Tuning a Nanobody Against a Cu-Zn Superoxide Dismutase

A tryptophan, with its broad ring and its hydrogen-bond donor, sits on a strand of our target, the Cu-Zn superoxide dismutase from Planctomycetia. The binder is a nanobody of 118 residues. Nothing here is measured in an experiment: structures and binding outcomes alike are computational predictions.

Target sequence: MKPTILATVAFAALCASTFYADVHADNHENVDVPKEAVAVLVPMRGEEVWGTIVLKQESEGVRVTGRVHNLKPGEHGFHIHEFGDIRDPSGKSAGGHFNPSGHKHGAPDDEERHAGDLGNITADSKGNAKVDKLAKGLKLHFVIGRSIVVHAKADDLESQPSGDAGPRVAIGVIGFAQVKDKDSDKSSDKPAEKPEEKTADN

Starting nanobody: EVQLVESGGGLVQPGGSLTLSCAASGSDFRILAAAWYRQAPGKKRELVAGILAADYTFYADSVKGRFTISRDNAKNSVYLQMNSLRAEDTAVYYCAVVGVYDLTELHWGQGTLVTVSS

Structure prediction before any mutation:
């Protein structure tokens, strides 16, 4: 009668499989995914346009806020471009508008538009533009590593492929933000984590 | 509320040097990006130099090679080293800053006068 030997092997194999799986498990599921991103806008060659943009995930899309400075007064095309590749001093390496669905250029609320079509920002008489836009249906993790681009002219909201917005005057790569702990009331909405040390010391 | 204090202005002869500083105060304020602007009498305010995240710097063509913008995050301060000063550099100089966690506001100092005259 050999059931004892077979049972011992089966238990050992099961334990080994469970232990092996636990050892190989990567804790990707436990990594906090930041809900904010930033883009610091640097000027293209020959330009003095600069700015700071924050992107925050909301239930209906990505809230895009911030400021752009030293623009000519008036409207300027404001788009998410496919690549955060800023090697080209004119911004060409960033590619075209972020357009994963293969649509034509359009207004921000058009059914037919690029996902990156955020329309225009308006610079006041001192050259400053406040940005507050909701990119509807956008997911923050789809735009990490892409770019924000500000154009020299207004986006006409219909011309292909870019709304005839002219040259790129400023660009910023979109990266996850380190969120400062504010004087929140120790809201229980925060994941209970974490020792603090957010590594911002360099 | 953030408060910005510019200092280091004054009278200097052509070819001389000055260092402007801009210190930000406020318990939760940390400089993300800054720029120096200047306004000469009868002229519009113009950008002089900017410093962004990772110390990315840029300059107006009229000051390249003569002016250097820098920052000290521990002192929450921004500096403009001005060398080889010229009469056309005479202006009131303003610092303008954006905070790390308040990107919707550009904060301005009150200005410091630089006069370049022999």
């Amino acid at each position: 009668m050999k059931p004892t030997i077979l049972a011992t092997v089966a238990f050992a194999a099961l334990c080994a499989s469970t232990f092996y799986a636990d050892v190989h498990a990567d804790n990707h599921e436990n990594v906090d995914v930041p809900k904010e991103a930033v883009a610091v806008l640097v000027p293209m060659r020959g330009e003095e346009v600069w700015g700071t943009i924050v992107l925050k995930q909301e239930s209906e899309g990505v809230r895009v806020t911030g400021r752009v400075h030293n623009l000519k007064p008036g409207e300027h095309g404001f788009h998410i471009h496919e690549f955060g590749d800023i090697r080209d001093p004119s911004g060409k390496s960033a590619g075209g508008h972020f357009n994963p669905s293969g649509h034509k250029h359009g207004a921000p609320d058009d059914e037919e538009r690029h996902a990156g079509d955020l329309g225009n920002i308006t610079a006041d008489s001192k050259g400053n533009a406040k940005v507050d836009k909701l990119a509807k249906g956008l997911k923050l993790h789809f735009v990490i590593g892409r770019s924000i681009v500000v154009h020299a002219k207004a986006d006409d909201l219909e011309s292909q492929p870019s709304g005839d917005a002219g040259p790129r005057v400023a660009i910023g790569v979109i990266g996850f933000a380190q969120v400062k702990d504010k004087d929140s009331d120790k809201s229980s909405d925060k994941p209970a984590e974490k020792p603090e040390e957010k590594t911002a010391d360099n | 509320e953030v408060q910005l204090v510019e200092s280091g202005g004054g009278l200097v002869q052509p070819g001389g040097s000055l260092t402007l500083s801009c210190a930000a105060s406020g318990s939760d304020f940390r400089i993300l990006a800054a720029a120096w602007y200047r306004q000469a009498p009868g002229k519009k305010r113009e950008l002089v130099a900017g410093i962004l995240a990772a110390d990315y710097t840029f300059y107006a063509d009229s000051v390249k090679g003569r002016f250097t913008i820098s920052r000290d995050n521990a002192k929450n301060s921004v500096y403009l080293q001005m060398n080889s000063l010229r009469a056309e550099d005479t202006a009131v100089y303003y610092c303008a800053v954006v905070g790390v966690y308040d990107l919707t506001e550009l904060h301005w100092g009150q200005g410091t006068l630089v006069t370049v005259s022999s």

Residues are numbered sequentially along each chain, not by an antibody scheme. Each trial mutates the running best, which is at first the starting nanobody, a design with no reliably predicted position on the target.

1. Q: Is the variant with Y56N in CDR2 and Y101F in CDR3 predicted to bind worse than the running best? A: Yes, worse. One tyrosine becomes a small amide and the other loses its hydroxyl. Neither design docks convincingly, so contacts cannot tell us which change matters.

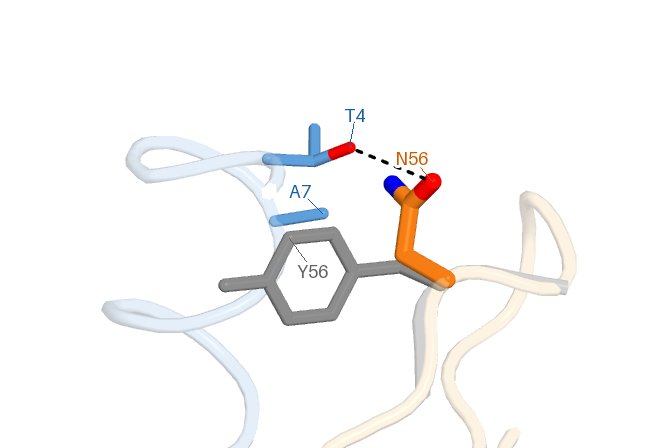
Y56N near target Thr4 and Ala7, with the old binder laid onto the new pose, the old side chain gray, the new one orange and target residues blue. Throughout, dashed lines are the polar contacts of just the one model drawn; the text follows the consensus of the predictions, so the two can differ.

2. Q: Pick the word for the predicted binding of Y56L: stronger or weaker? A: Weaker. Leucine is hydrophobic but has no ring, which hints that the ring is useful, though the placement remains too uncertain to show why.

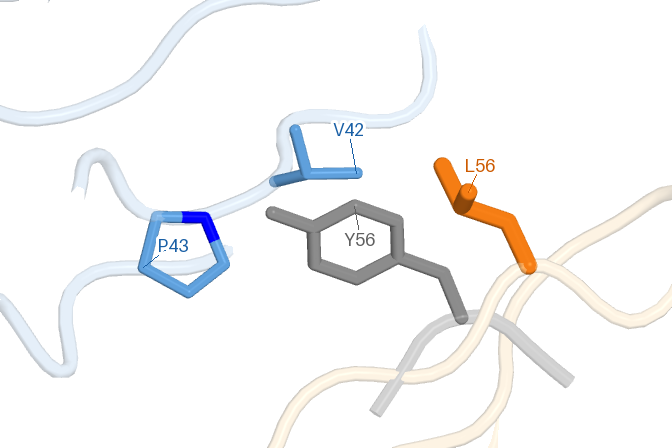
Y56L beside target Val42 and Pro43.

3. Q: Do Y56D and the CDR3 mutation T104S leave the expected affinity intact? A: No, it drops. An acid replaces a ring and threonine loses a methyl group, again without a dependable pose to interpret. The start remains the running best.

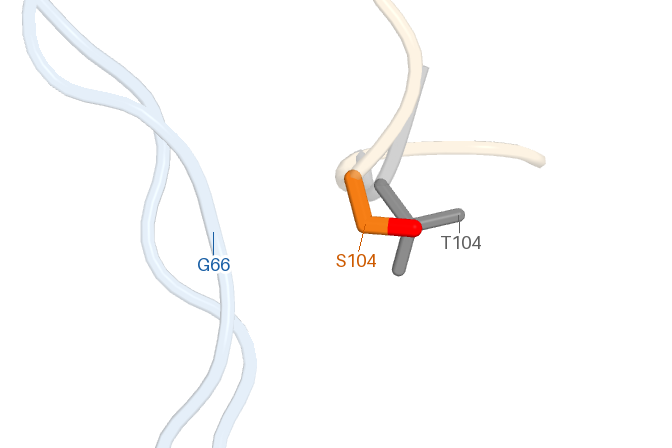
T104S near target Gly66, with the old binder laid onto the new pose.

4. Q: Is the Y101W variant modelled as a worse binder than the running best? A: No, it's better, and the mutation is kept. The nanobody now has a credible pose, with its Trp101 against target loop residues Gln178 and Lys180. The larger ring probably offers more surface to the carbon stretches of these long polar side chains.

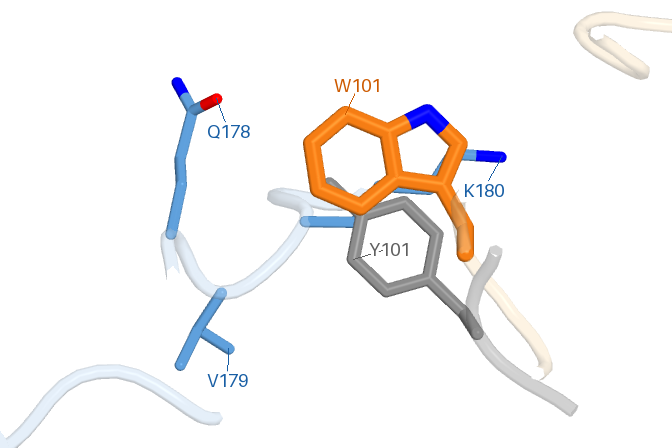
Y101W with target Gln178, Val179 and Lys180.

5. Q: Does E105D, in CDR3, make predicted binding stronger or weaker? A: Stronger, so it carries forward. The side chain keeps its charge and shortens by one carbon. Both versions only graze target Arg67, leaving the gain unexplained.

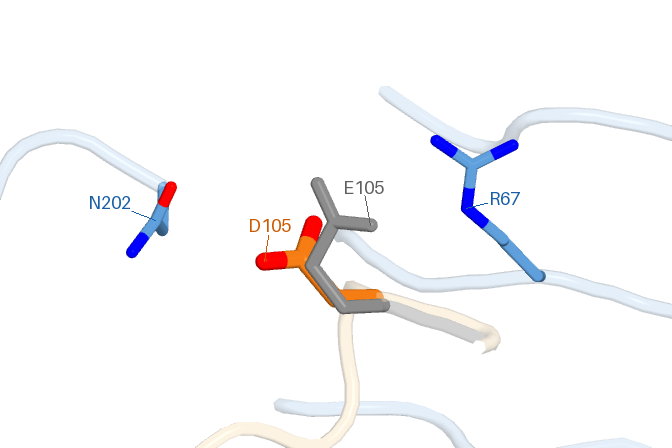
E105D with target Arg67 and Asn202.

6. Q: Does W101Y preserve the computed affinity? A: No, affinity drops. Binder Tyr101 still meets target Lys180 but loses Gln178, and the pose shifts. Binder Ala33 gains contact with target Trp50, and binder Asp105 forms a salt bridge to target Arg67. In exchange, binder Asp28 loses its salt bridge to target Lys180, and binder Leu103 loses both its contact with target Val38 and its backbone hydrogen bond to target Thr52. Tryptophan seems to help position residues well beyond itself.

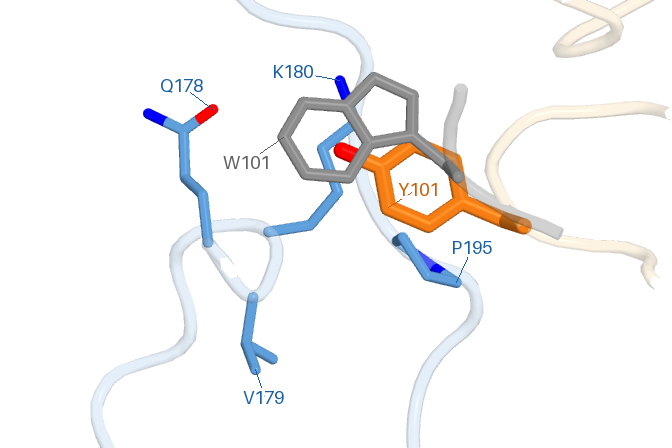
W101Y with target Gln178, Val179 and Lys180.

7. Q: Is the D28R variant, altered in CDR1, expected to bind worse than the running best? A: Yes, worse. Binder Asp28 pairs with target Lys180, whereas arginine finds no lasting partner and the nanobody moves. Replacing an attraction with two like charges is the likely cost.

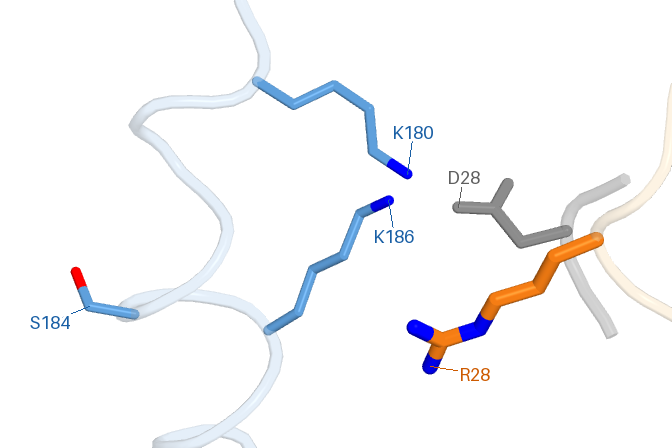
D28R with target Lys180, Ser184 and Lys186.

8. Q: With W101Y and D102G together in CDR3, is modelled binding stronger or weaker? A: Much weaker. The tryptophan that rests on target Gln178 and Lys180 is gone, and no reliable pose remains. Binder Asp102 has no steady contact to lose, but the drop exceeds that of W101Y alone, so glycine may make the loop too flexible.

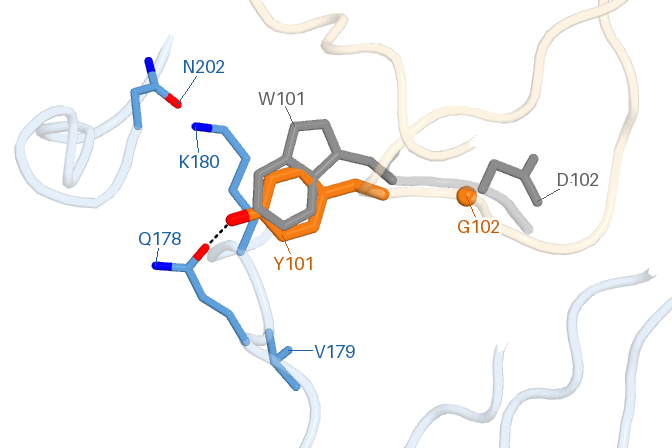
W101Y and D102G with target Gln178, Val179 and Lys180.

9. Q: Do D28Q and D105Y leave predicted affinity intact? A: No, it falls sharply, and the docking becomes uncertain. The binder gives up two acids, one paired with target Lys180 and one brushing target Arg67. Lost charge complementarity is plausible, but the two effects cannot be separated.

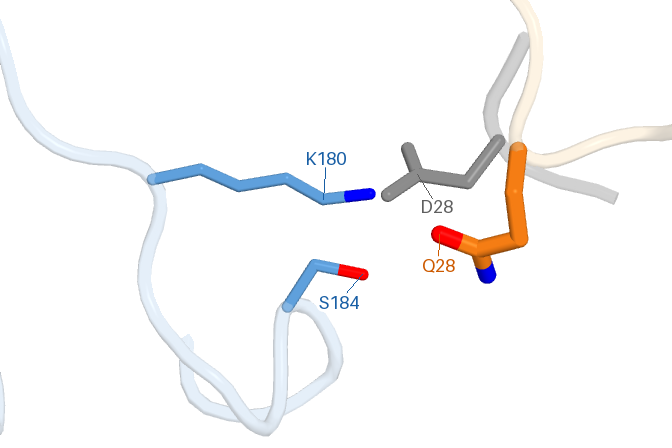
D28Q near target Lys180 and Ser184, with the variant laid onto the earlier design's pose.

10. Q: Is the variant combining Y56W, W101L and L103I predicted to bind worse than the running best? A: Yes, far worse, with no trustworthy pose. Three contact points change at once: binder Tyr56 on target Val42 and Pro43, binder Trp101 on target Gln178 and Lys180, and binder Leu103 on target Val38, Thr52 and Val54. All the replacements are hydrophobic, which suggests that shape matters, though none can be blamed alone.

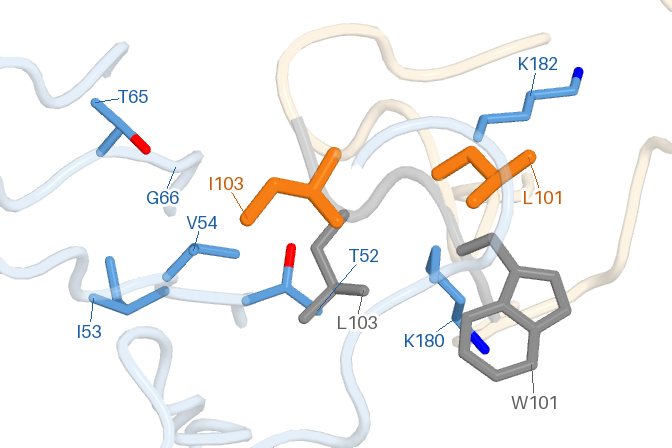
L103I and W101L with target Thr52, Val54 and Lys180.

11. Q: Which word fits the expected binding of Y56Q: stronger or weaker? A: Weaker, by a wide margin, and the nanobody no longer settles on the target. A flexible, polar glutamine is probably a poor substitute for a ring lying against the nonpolar target residues Val42 and Pro43.

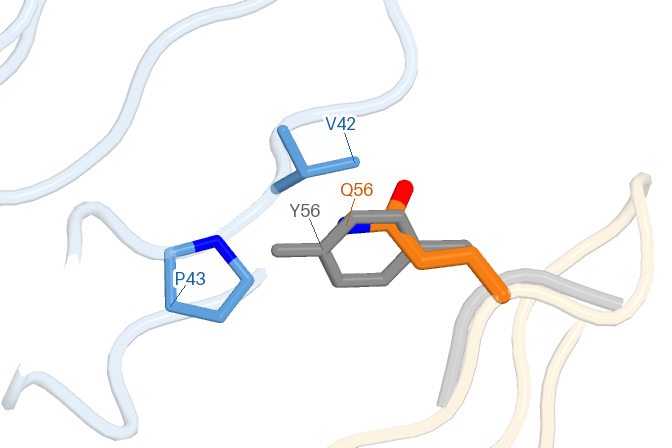
Y56Q beside target Val42 and Pro43.

12. Q: Do A53G in CDR2 and T104D in CDR3 leave computed affinity unchanged? A: No, it actually increases, and both are kept. Binder Gly53 gives up alanine's faint touch on target Val40, while binder Asp104 retains threonine's backbone hydrogen bond to target Arg67. Binder Leu32 now reaches target Val40, and binder Trp101 adds target Val179. An acid near arginine may help, as may the room left by glycine, but neither is tested alone.

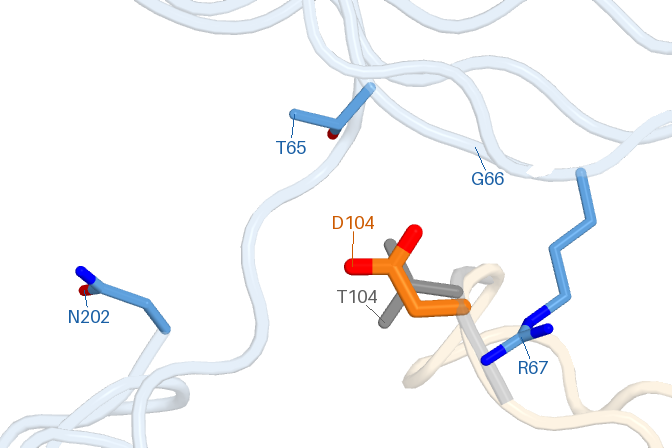
T104D with target Thr65, Gly66 and Arg67.

13. Q: Is the D28Y variant a worse predicted binder than the running best? A: Yes, worse. The salt bridge to target Lys180 disappears, and tyrosine makes no stable contact in its place. As with arginine here, the missing negative charge seems to be the problem.

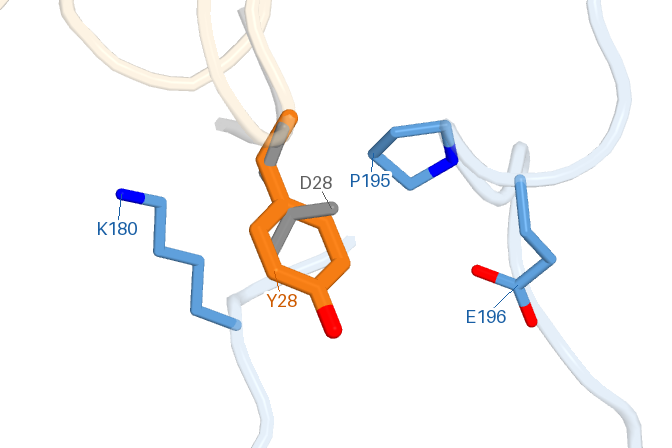
D28Y with target Lys180, Pro195 and Glu196.

14. Q: Is modelled binding stronger or weaker with F58Y in CDR2? A: Far weaker. Binder Phe58 nestles against target Pro43, Glu48 and Trp50, but the tyrosine variant cannot be placed with confidence. The added hydroxyl may lack room, or be buried without a hydrogen-bond partner.

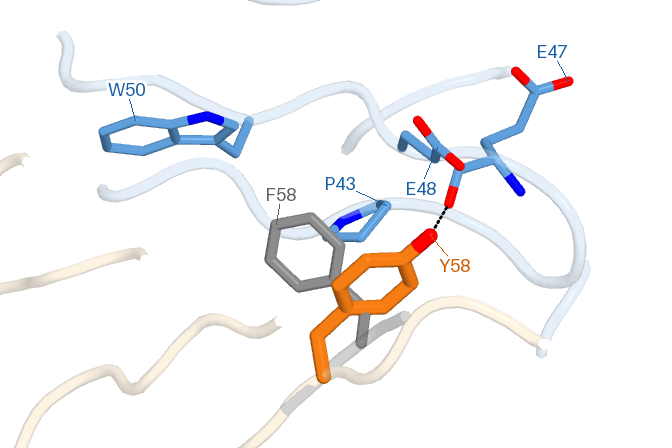
F58Y with target Pro43, Glu48 and Trp50.

15. Q: Do L32V, Y56F and D102E, one in each CDR, leave expected affinity as it is? A: No, it rises, and all three carry forward. Binder Phe56 stays on target Val42 and Pro43 without tyrosine's hydrogen bond to the Pro43 backbone, so that bond appears dispensable. The shorter binder Val32 lets go of target Val40, binder position 102 still has no steady partner, and binder Val98 gains contact with target Thr52. The credit belongs to the set.

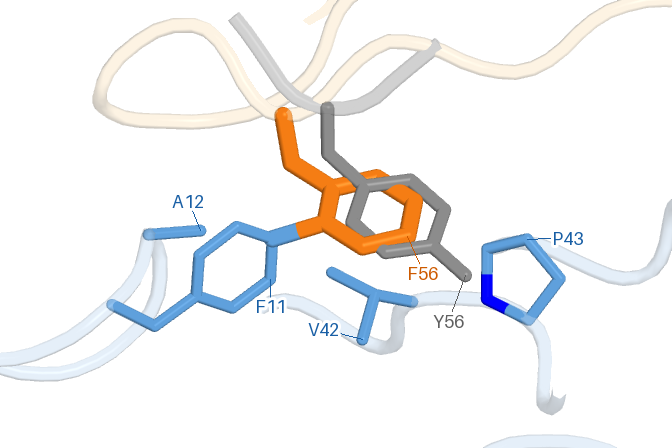
Y56F beside target Val42 and Pro43.

16. Q: Is the F56L variant computed to bind worse than the running best? A: Yes, much worse. Leucine keeps the contact with target Val42 but loses Pro43. A flat ring probably spans both residues in a way that a branched chain cannot.

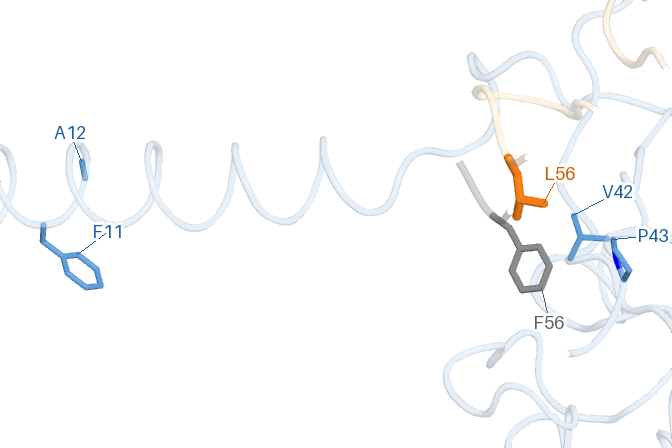
F56L beside target Val42 and Pro43.

17. Q: Pick the word for predicted binding with F56I and F58V: stronger or weaker? A: Greatly weaker, with no convincing pose. Smaller branched side chains replace the two rings that cover target Val42, Pro43, Glu48 and Trp50. They presumably leave that patch poorly filled, though their separate shares are unknown.

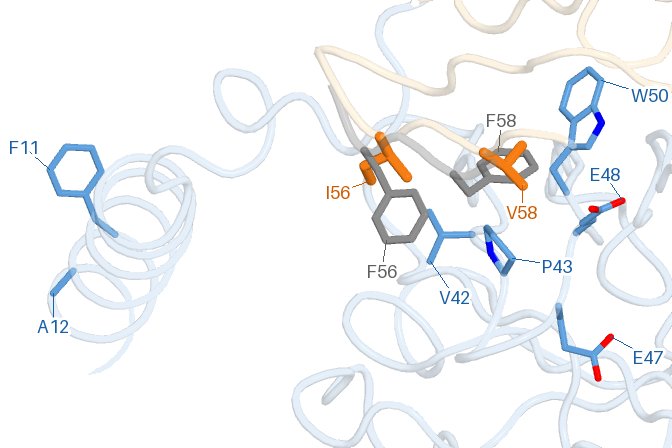
F56I and F58V with target Val42, Pro43, Glu48 and Trp50.

The overall best is the design from trial 15, carrying L32V, A53G, Y56F, Y101W, D102E, T104D and E105D. It is predicted to bind far better than the start, through a confidently modelled interface.

Final nanobody: EVQLVESGGGLVQPGGSLTLSCAASGSDFRIVAAAWYRQAPGKKRELVAGILGADFTFYADSVKGRFTISRDNAKNSVYLQMNSLRAEDTAVYYCAVVGVWELDDLHWGQGTLVTVSS

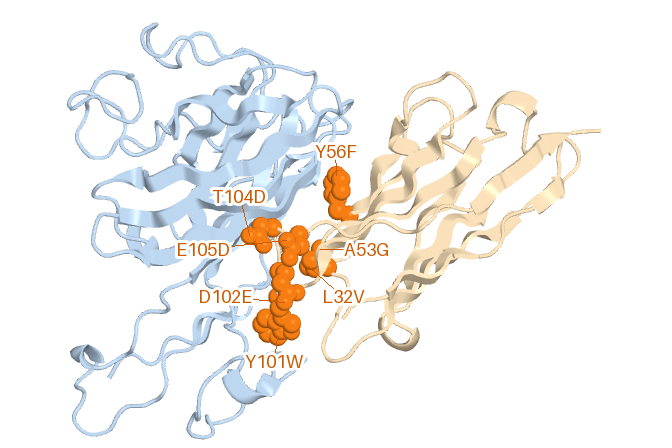
The whole final complex, with the target pale blue, the binder pale orange and side chains that differ from the start as orange spheres.

What does this target want from a binder? The predictions favor a largely nonpolar surround for target Trp50, supplied by binder Ala33, Ala35, Leu52, Phe58, Val98 and Leu106, with a hydrogen bond from the binder's framework Tyr37. Next to it, they favor a six-membered aromatic ring at binder position 56, over target Val42 and Pro43, and phenylalanine at binder position 58.

At target Lys180, they favor binder Trp101 for packing and binder Asp28 for a salt bridge. Along the target strands, the best model places binder Leu103 on Val38, Thr52 and Val54, with backbone hydrogen bonds from binder positions 103 and 104 to target Thr52 and Arg67. Aspartate is preferred to glutamate at binder position 105, for reasons the contacts do not reveal.

In the binder, the predictions argue against polar or aliphatic replacements for the ring at 56, a hydroxyl at 58, a smaller side chain at 101 and loss of the acid at 28. More tentatively, they also disfavor glycine at 102.